Researcher: The target is the thioredoxin-like protein YdfQ from Prolixibacter, or possibly one domain of it.

Target sequence: MHFEELVETEALVLLYFTGPNCSVCHVLRPKVEALVQSEFPKVAFRAVSVDQEPELAASFSVFTVPTVIFFAEGKETFRKVRAFSLDELQGDMSRIYRFFED

Starting nanobody, numbered sequentially along the chain: QVQLVESGGGLVQAGGSLRLSCVVSGSVSDASVTGWYRQAPGKQRELVAAILPRGRTKYVDSVKGRFTISKDNAKKTVYLQMNSLKPEDTADYFCNLDNLARPGDDVWGQGTQVTVSS

Predicted starting complex, target first:
Amino acid sequence: MHFEELVETEALVLLYFTGPNCSVCHVLRPKVEALVQSEFPKVAFRAVSVDQEPELAASFSVFTVPTVIFFAEGKETFRKVRAFSLDELQGDMSRIYRFFED
Amino acid sequence: QVQLVESGGGLVQAGGSLRLSCVVSGSVSDASVTGWYRQAPGKQRELVAAILPRGRTKYVDSVKGRFTISKDNAKKTVYLQMNSLKPEDTADYFCNLDNLARPGDDVWGQGTQVTVSS
């Protein structure tokens, strides 16, 4: 409910799906958060624990972690599953973020 | 499959107005951004204005307060009302359709020339 409402009401949302037994997720998360804070300050970043929110993860068709999904104006624009670089993430986010910069 | 046709350009005196139209044919995603870009001779193409699917607009600073982007979904047309035109607004103006859900899938029109004389 809250994450679905967030996606619909915020202009830009990055959902980061993680889990307690995912060591890669724990290493990657602070790097993604730092990227968002520094380069994409208008993006609402939210982490989703798939063990705490299994129905939500299923509703977004998230079956593995880490998974990131980027939403603009309530629409999924891309997702990245498991193996992705911060450069790839930044490039894909930048393509869309340009319309929201002042 | 999707095509964009611009019209409404021309020669106008400084201080004048023009209204550009971009007619979109074909199937357009509800995740599409329509934008106006311009390119003056010897310069890179730059975004002038964009209208997002939910109606959010973006303008480059140099045209804020003078230009207005709007759309008519029934006519599948996006407009750029250009008021208080200046010689530095002289350029080829291009319509662009960017599907937010399909990266790298931009569609461009052929452009319409706007010339503002002093």

Modeller: Every structure and outcome here is computed, and none is measured.

Researcher: Is A to W at position 50, in CDR2, a downgrade from the starting design?

Modeller: Yes, a predicted downgrade. The binder's A50 rests against target F99. Tryptophan also reaches target R98, and binder P53 now meets target E73, but binder L52 loses E73 and binder R56 loses target F100. The large ring probably displaces its neighbours. The starting design remains the running best.

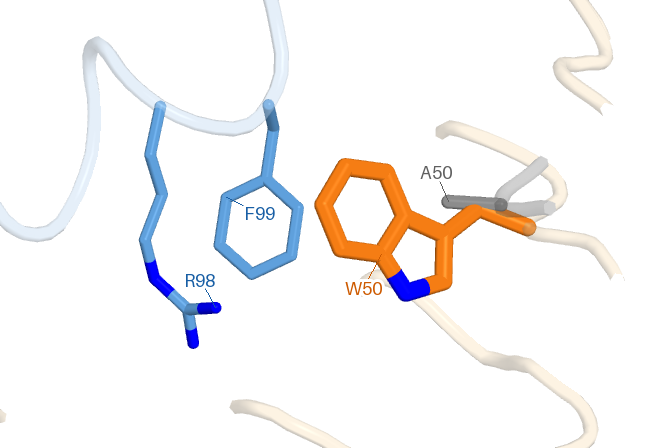
A to W at position 50 beside target R98 and F99, with the old side chain gray, the new one orange and target residues blue. Throughout, dashed lines are the polar contacts of just the one model drawn; some don't hold up in repeat predictions, and the text doesn't count them.

Researcher: Would R to Q at position 54, in CDR2, with D to N at position 98, in CDR3, keep, gain or lose binding?

Modeller: It is predicted to lose binding, so neither is kept. Glutamine retains hydrogen bonds with target E73 but gives up arginine's salt bridge and hydrogen bond to target E8. Asparagine touches target F99 but loses the salt bridges to target R95 and R98. Either lost charge could be responsible.

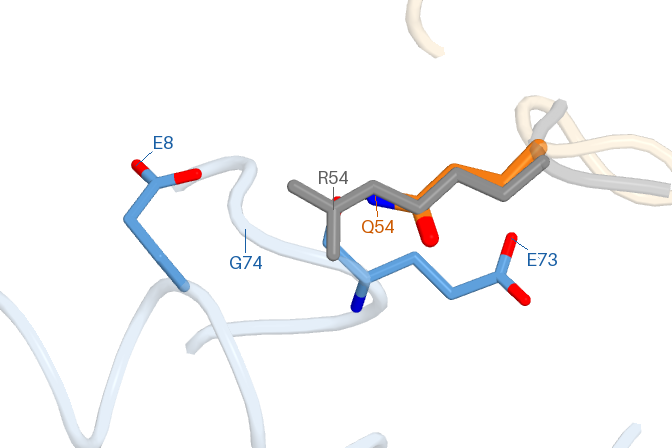
R to Q at position 54, with target E8, E73 and G74.

Researcher: Are A to G at position 50 and G to F at position 104, in CDR3, tolerated together?

Modeller: Yes, predicted affinity is about unchanged, and the running best stays. Glycine gives up the contact with target F99, while position 104 has no lasting target contact either way. The alanine's contact seems to matter little.

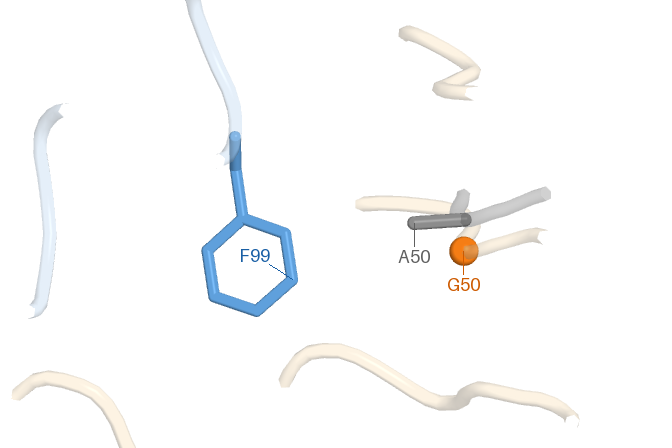
A to G at position 50, with target F99.

Researcher: Should L to K at position 52, in CDR2, and D to E at position 98 go into affinity maturation?

Modeller: Yes, they boost predicted binding and become the running best. Lysine loses leucine's contact with target E73 but still lies against target F99 and F100, adding a hydrogen bond to F99's backbone. The longer glutamate keeps the salt bridges to target R95 and R98 and also touches F99. Binder R56 leaves F100. Both new side chains combine packing with polar bonds, and their contributions cannot be separated.

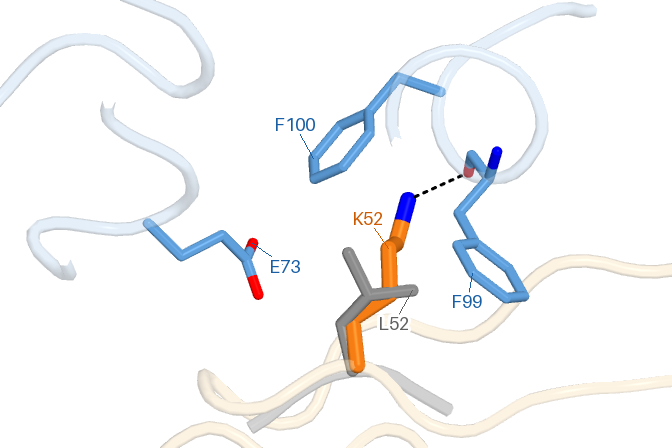
L to K at position 52, with target E73, F99 and F100.

Researcher: Is P to L at position 53, in CDR2, a step down?

Modeller: No, a predicted upgrade, and the new running best. Proline only grazes target E73. Leucine packs against target E73 and K75, and its backbone hydrogen-bonds to E73, although binder A31 loses K75. A longer side chain and a backbone NH, which proline lacks, may both help.

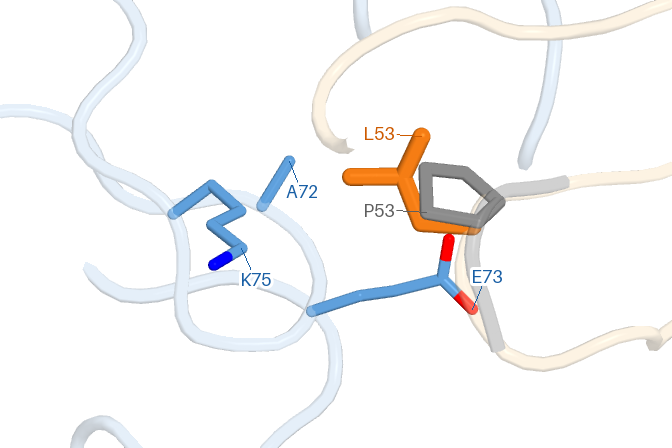
P to L at position 53, with target A72, E73 and K75.

Researcher: What happens to binding with R to S at position 56, in CDR2, and P to K at position 103, in CDR3?

Modeller: A gain is predicted, and both join the running best. Position 56 goes from no stable contact to brushing target E73. Lysine keeps proline's packing against target R95 and adds a salt bridge to target D92. That bridge is a plausible cause, though serine may contribute.

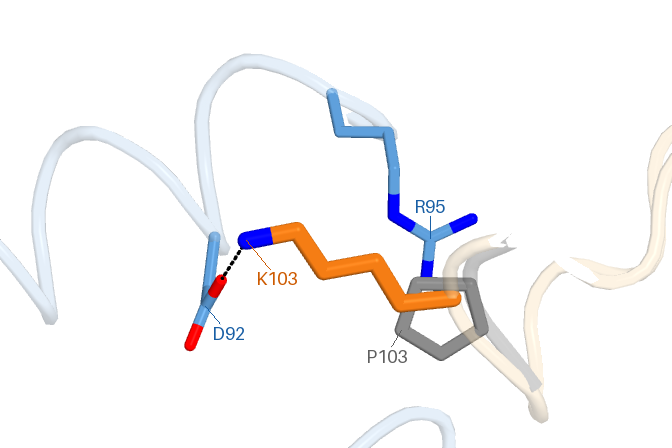
P to K at position 103, with target D92 and R95.

Researcher: Can CDR3 take A to T at position 101 and K to I at position 103 without losing affinity?

Modeller: No, predicted affinity falls, and both are dropped. Alanine skims target E76 and T77, and threonine adds only a faint contact with target K75. Isoleucine still packs against target R95 but cannot form the salt bridge to D92, which may account for the decline.

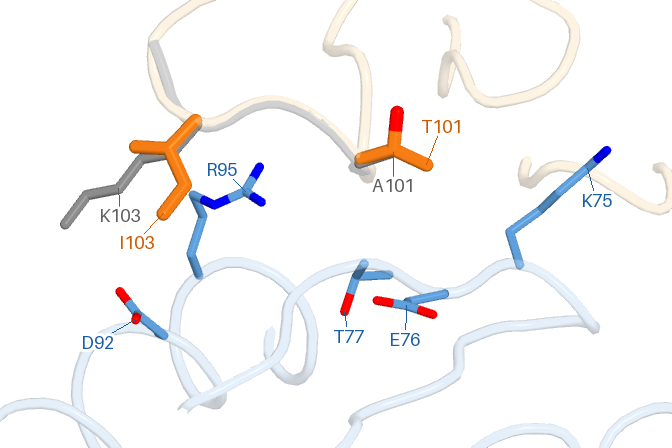
K to I at position 103 and A to T at position 101, with target K75, E76, T77, D92 and R95.

Researcher: Should N to D at position 99, in CDR3, and A to L at position 101 be taken forward?

Modeller: No, they severely undermine predicted binding. Aspartate keeps asparagine's backbone hydrogen bond to target R95, and leucine only grazes target K75, E76, T77 and R95. These contacts do not explain so large a loss.

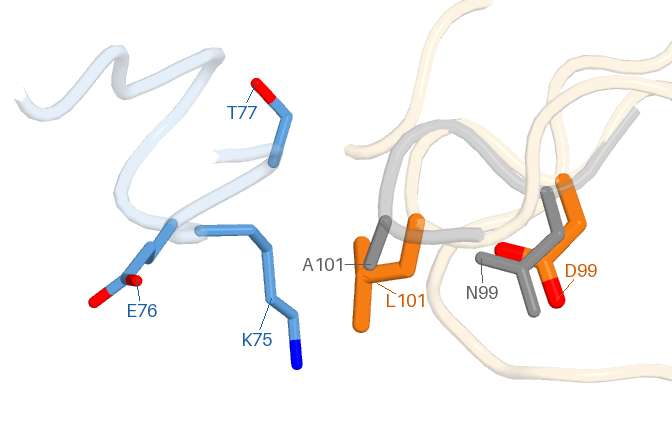
A to L at position 101 and N to D at position 99, with target K75, E76 and T77.

Researcher: Is A to I at position 101 with R to E at position 102, also in CDR3, a downgrade?

Modeller: Yes, a predicted downgrade, so it is set aside. Isoleucine lightly touches target E76, T77 and R95, while glutamate loses arginine's marginal contact with R95. Reversing the charge near an acidic stretch of the target might hurt, but the contacts offer no clear cause.

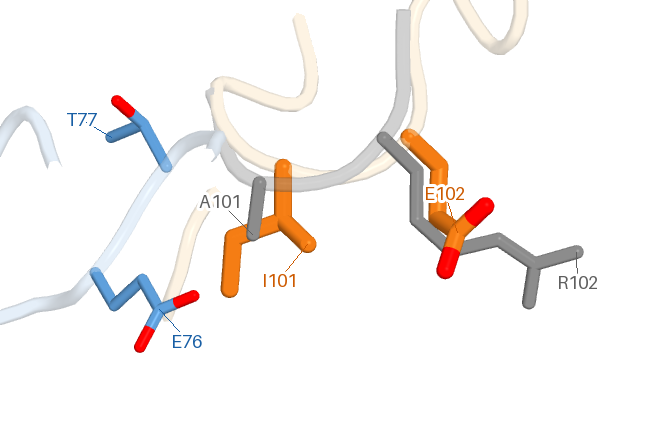
A to I at position 101 and R to E at position 102, with target E76 and T77.

Researcher: Would R to T at position 54 with A to G at position 101 keep, gain or lose binding?

Modeller: A large loss is expected, and neither is kept. Threonine and binder S56 form hydrogen bonds to target E73, but the salt bridge and hydrogen bond to target E8 disappear. Glycine makes only glancing contacts. Both designs replacing R54 lose E8 and fare worse, which suggests that arginine's reach and charge matter, though each carries another substitution.

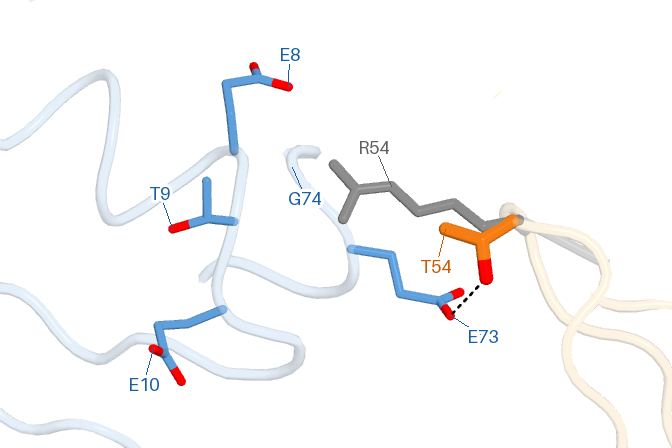
R to T at position 54, with target E8, T9, E10, E73 and G74.

Researcher: Are V to G at position 33, in CDR1, and L to I at position 100, in CDR3, tolerated?

Modeller: No, predicted affinity drops sharply, and the running best stands. In that design, binder V33 meets target F99, while binder L100 packs against target I96 and F99 and hydrogen-bonds through its backbone to R95. The variant has no reliably modelled placement. Removing valine's side chain or moving leucine's branch could spoil the hydrophobic fit.

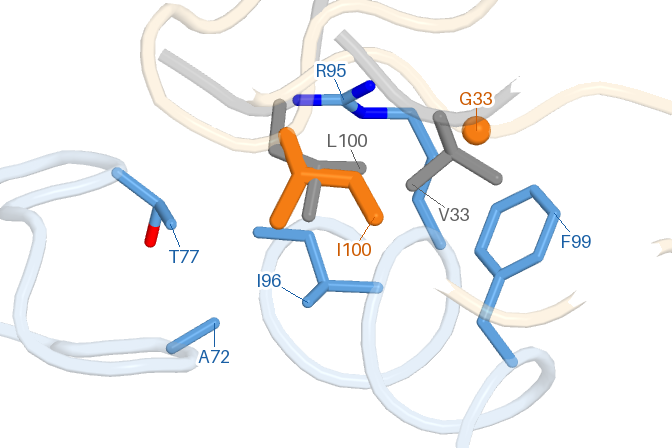
L to I at position 100 and V to G at position 33, with target A72, T77, R95, I96 and F99.

Researcher: Do A to V at position 101 and R to W at position 102 belong in affinity maturation?

Modeller: No, they weaken predicted binding. Valine and binder A31 both gain packing against target K75, while tryptophan loses arginine's light touch on target R95 and finds no lasting partner. The added packing brings no net benefit, and the contacts leave the reason unclear.

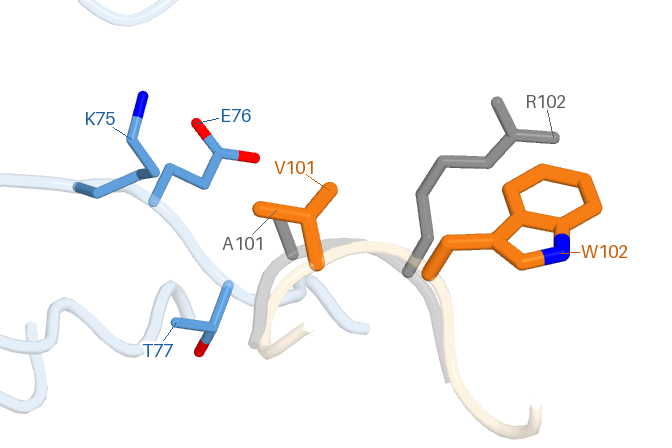
A to V at position 101 and R to W at position 102, with target K75, E76 and T77.

Researcher: Is E to W at position 98 a step down from the running best?

Modeller: Yes, a large predicted one, so glutamate stays. Tryptophan packs against target I96 and F99 but forfeits the salt bridges to R95 and R98. Binder V33 also loses F99, framework Y37 loses its hydrogen bond to R98, and binder R54 trades its salt bridge with target E8 for hydrogen bonds to target E10 and E73. Both lost charge and added bulk probably cost something.

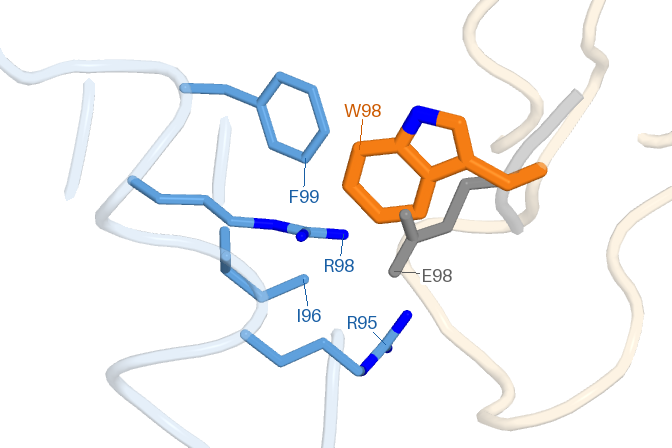
E to W at position 98, with target R95, I96, R98 and F99.

Researcher: How does binding respond to A to R at position 50 with L to V at position 100?

Modeller: It is predicted to fall steeply, and both are discarded. No dependable arrangement of the complex emerges, so new contacts cannot be described. Arginine may crowd target F99, as tryptophan seems to crowd this site, or valine may be too short to replace leucine against target I96 and F99.

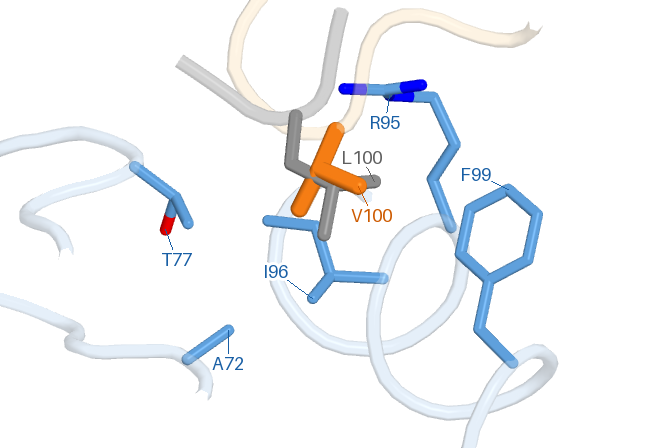
L to V at position 100, with target A72, T77, R95, I96 and F99.

Researcher: Is D to G at position 30, in CDR1, tolerated?

Modeller: No, much predicted affinity is lost, so aspartate stays. Its salt bridge to target K75 vanishes and the interface shifts. Binder Y37, L47 and L53 lose contacts with target R98, F99 and E73, respectively. New contacts from binder A31, R54 and K58 do not compensate. The salt bridge may help orient the whole nanobody, though glycine could also loosen the loop.

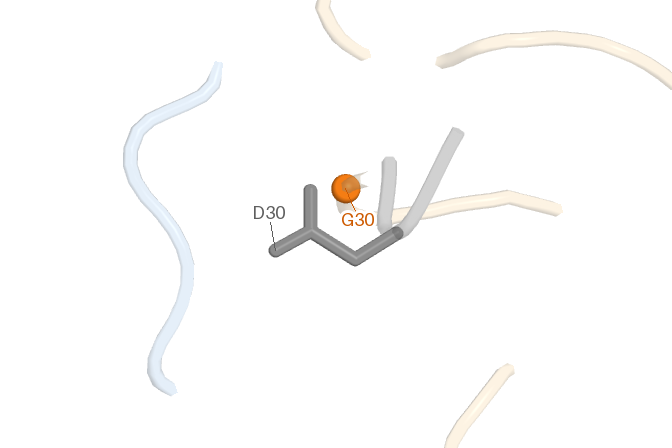
D to G at position 30, with the old binder laid onto the new pose and no target residue close enough to draw.

Researcher: Should K to N at position 103 be carried forward?

Modeller: No, it lowers predicted binding. Asparagine keeps the packing against target R95 and adds a hydrogen bond to it, but loses the salt bridge to target D92. This substitution stands alone, which strengthens the inference that lysine's charge and reach are valuable here.

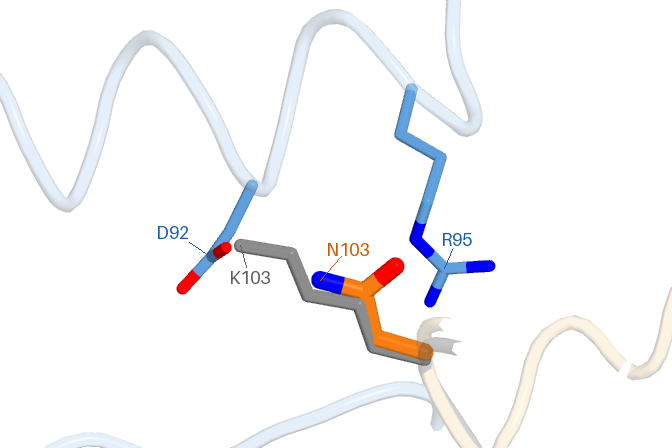
K to N at position 103, with target D92 and R95.

Researcher: Is V to K at position 33 with K to Y at position 103 a downgrade?

Modeller: Yes, a severe predicted downgrade, and neither is kept. The variant cannot be placed on the target with confidence. Lysine puts a charge where valine meets target F99, and tyrosine cannot form the salt bridge to target D92. Either could contribute.

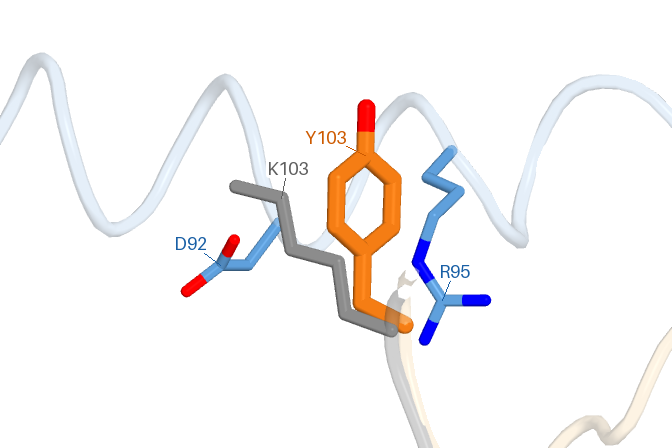
K to Y at position 103, with the variant laid onto the earlier design's pose beside target D92 and R95.

Researcher: Which design is best overall?

Modeller: The one carrying L to K at position 52, P to L at position 53, R to S at position 56, D to E at position 98 and P to K at position 103. It is predicted to bind far better than the start, with a confidently modelled interface.

Final sequence: QVQLVESGGGLVQAGGSLRLSCVVSGSVSDASVTGWYRQAPGKQRELVAAIKLRGSTKYVDSVKGRFTISKDNAKKTVYLQMNSLKPEDTADYFCNLENLARKGDDVWGQGTQVTVSS

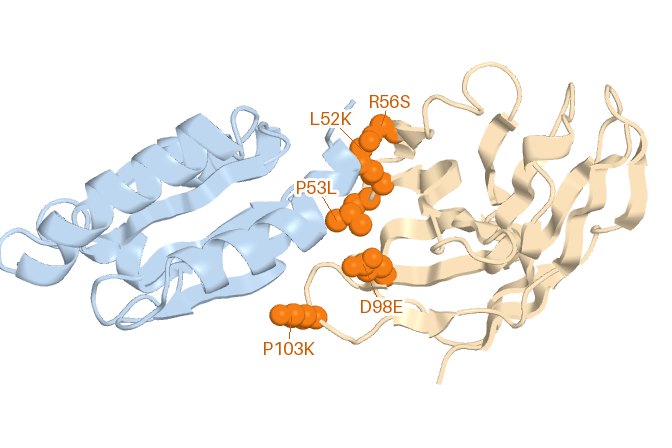
The whole final complex, with the target pale blue, the binder pale orange and side chains that differ from the start as orange spheres.

Researcher: What does this target want from a binder?

Modeller: The predictions favor hydrophobic packing around target F99, surrounded by matching charges. Binder V33, L47 and L100 cover that helix residue, with position 50 staying small and K52 adding packing and a hydrogen bond. Leucine at position 53 suits target E73 and K75.

They favor acids at binder positions 30, facing target K75, and 98, facing target R95 and R98. They also favor long, basic side chains at positions 54, facing target E8, and 103, facing target D92. The evidence for positions 30, 98 and 103 includes single substitutions, while that for 33, 54 and 100 comes only from pairs.

They disfavor bulk at position 50 and trading salt bridges for packing or neutral hydrogen bonds. Every design replacing binder V33, L100 or A101 also fares worse, though always alongside another substitution.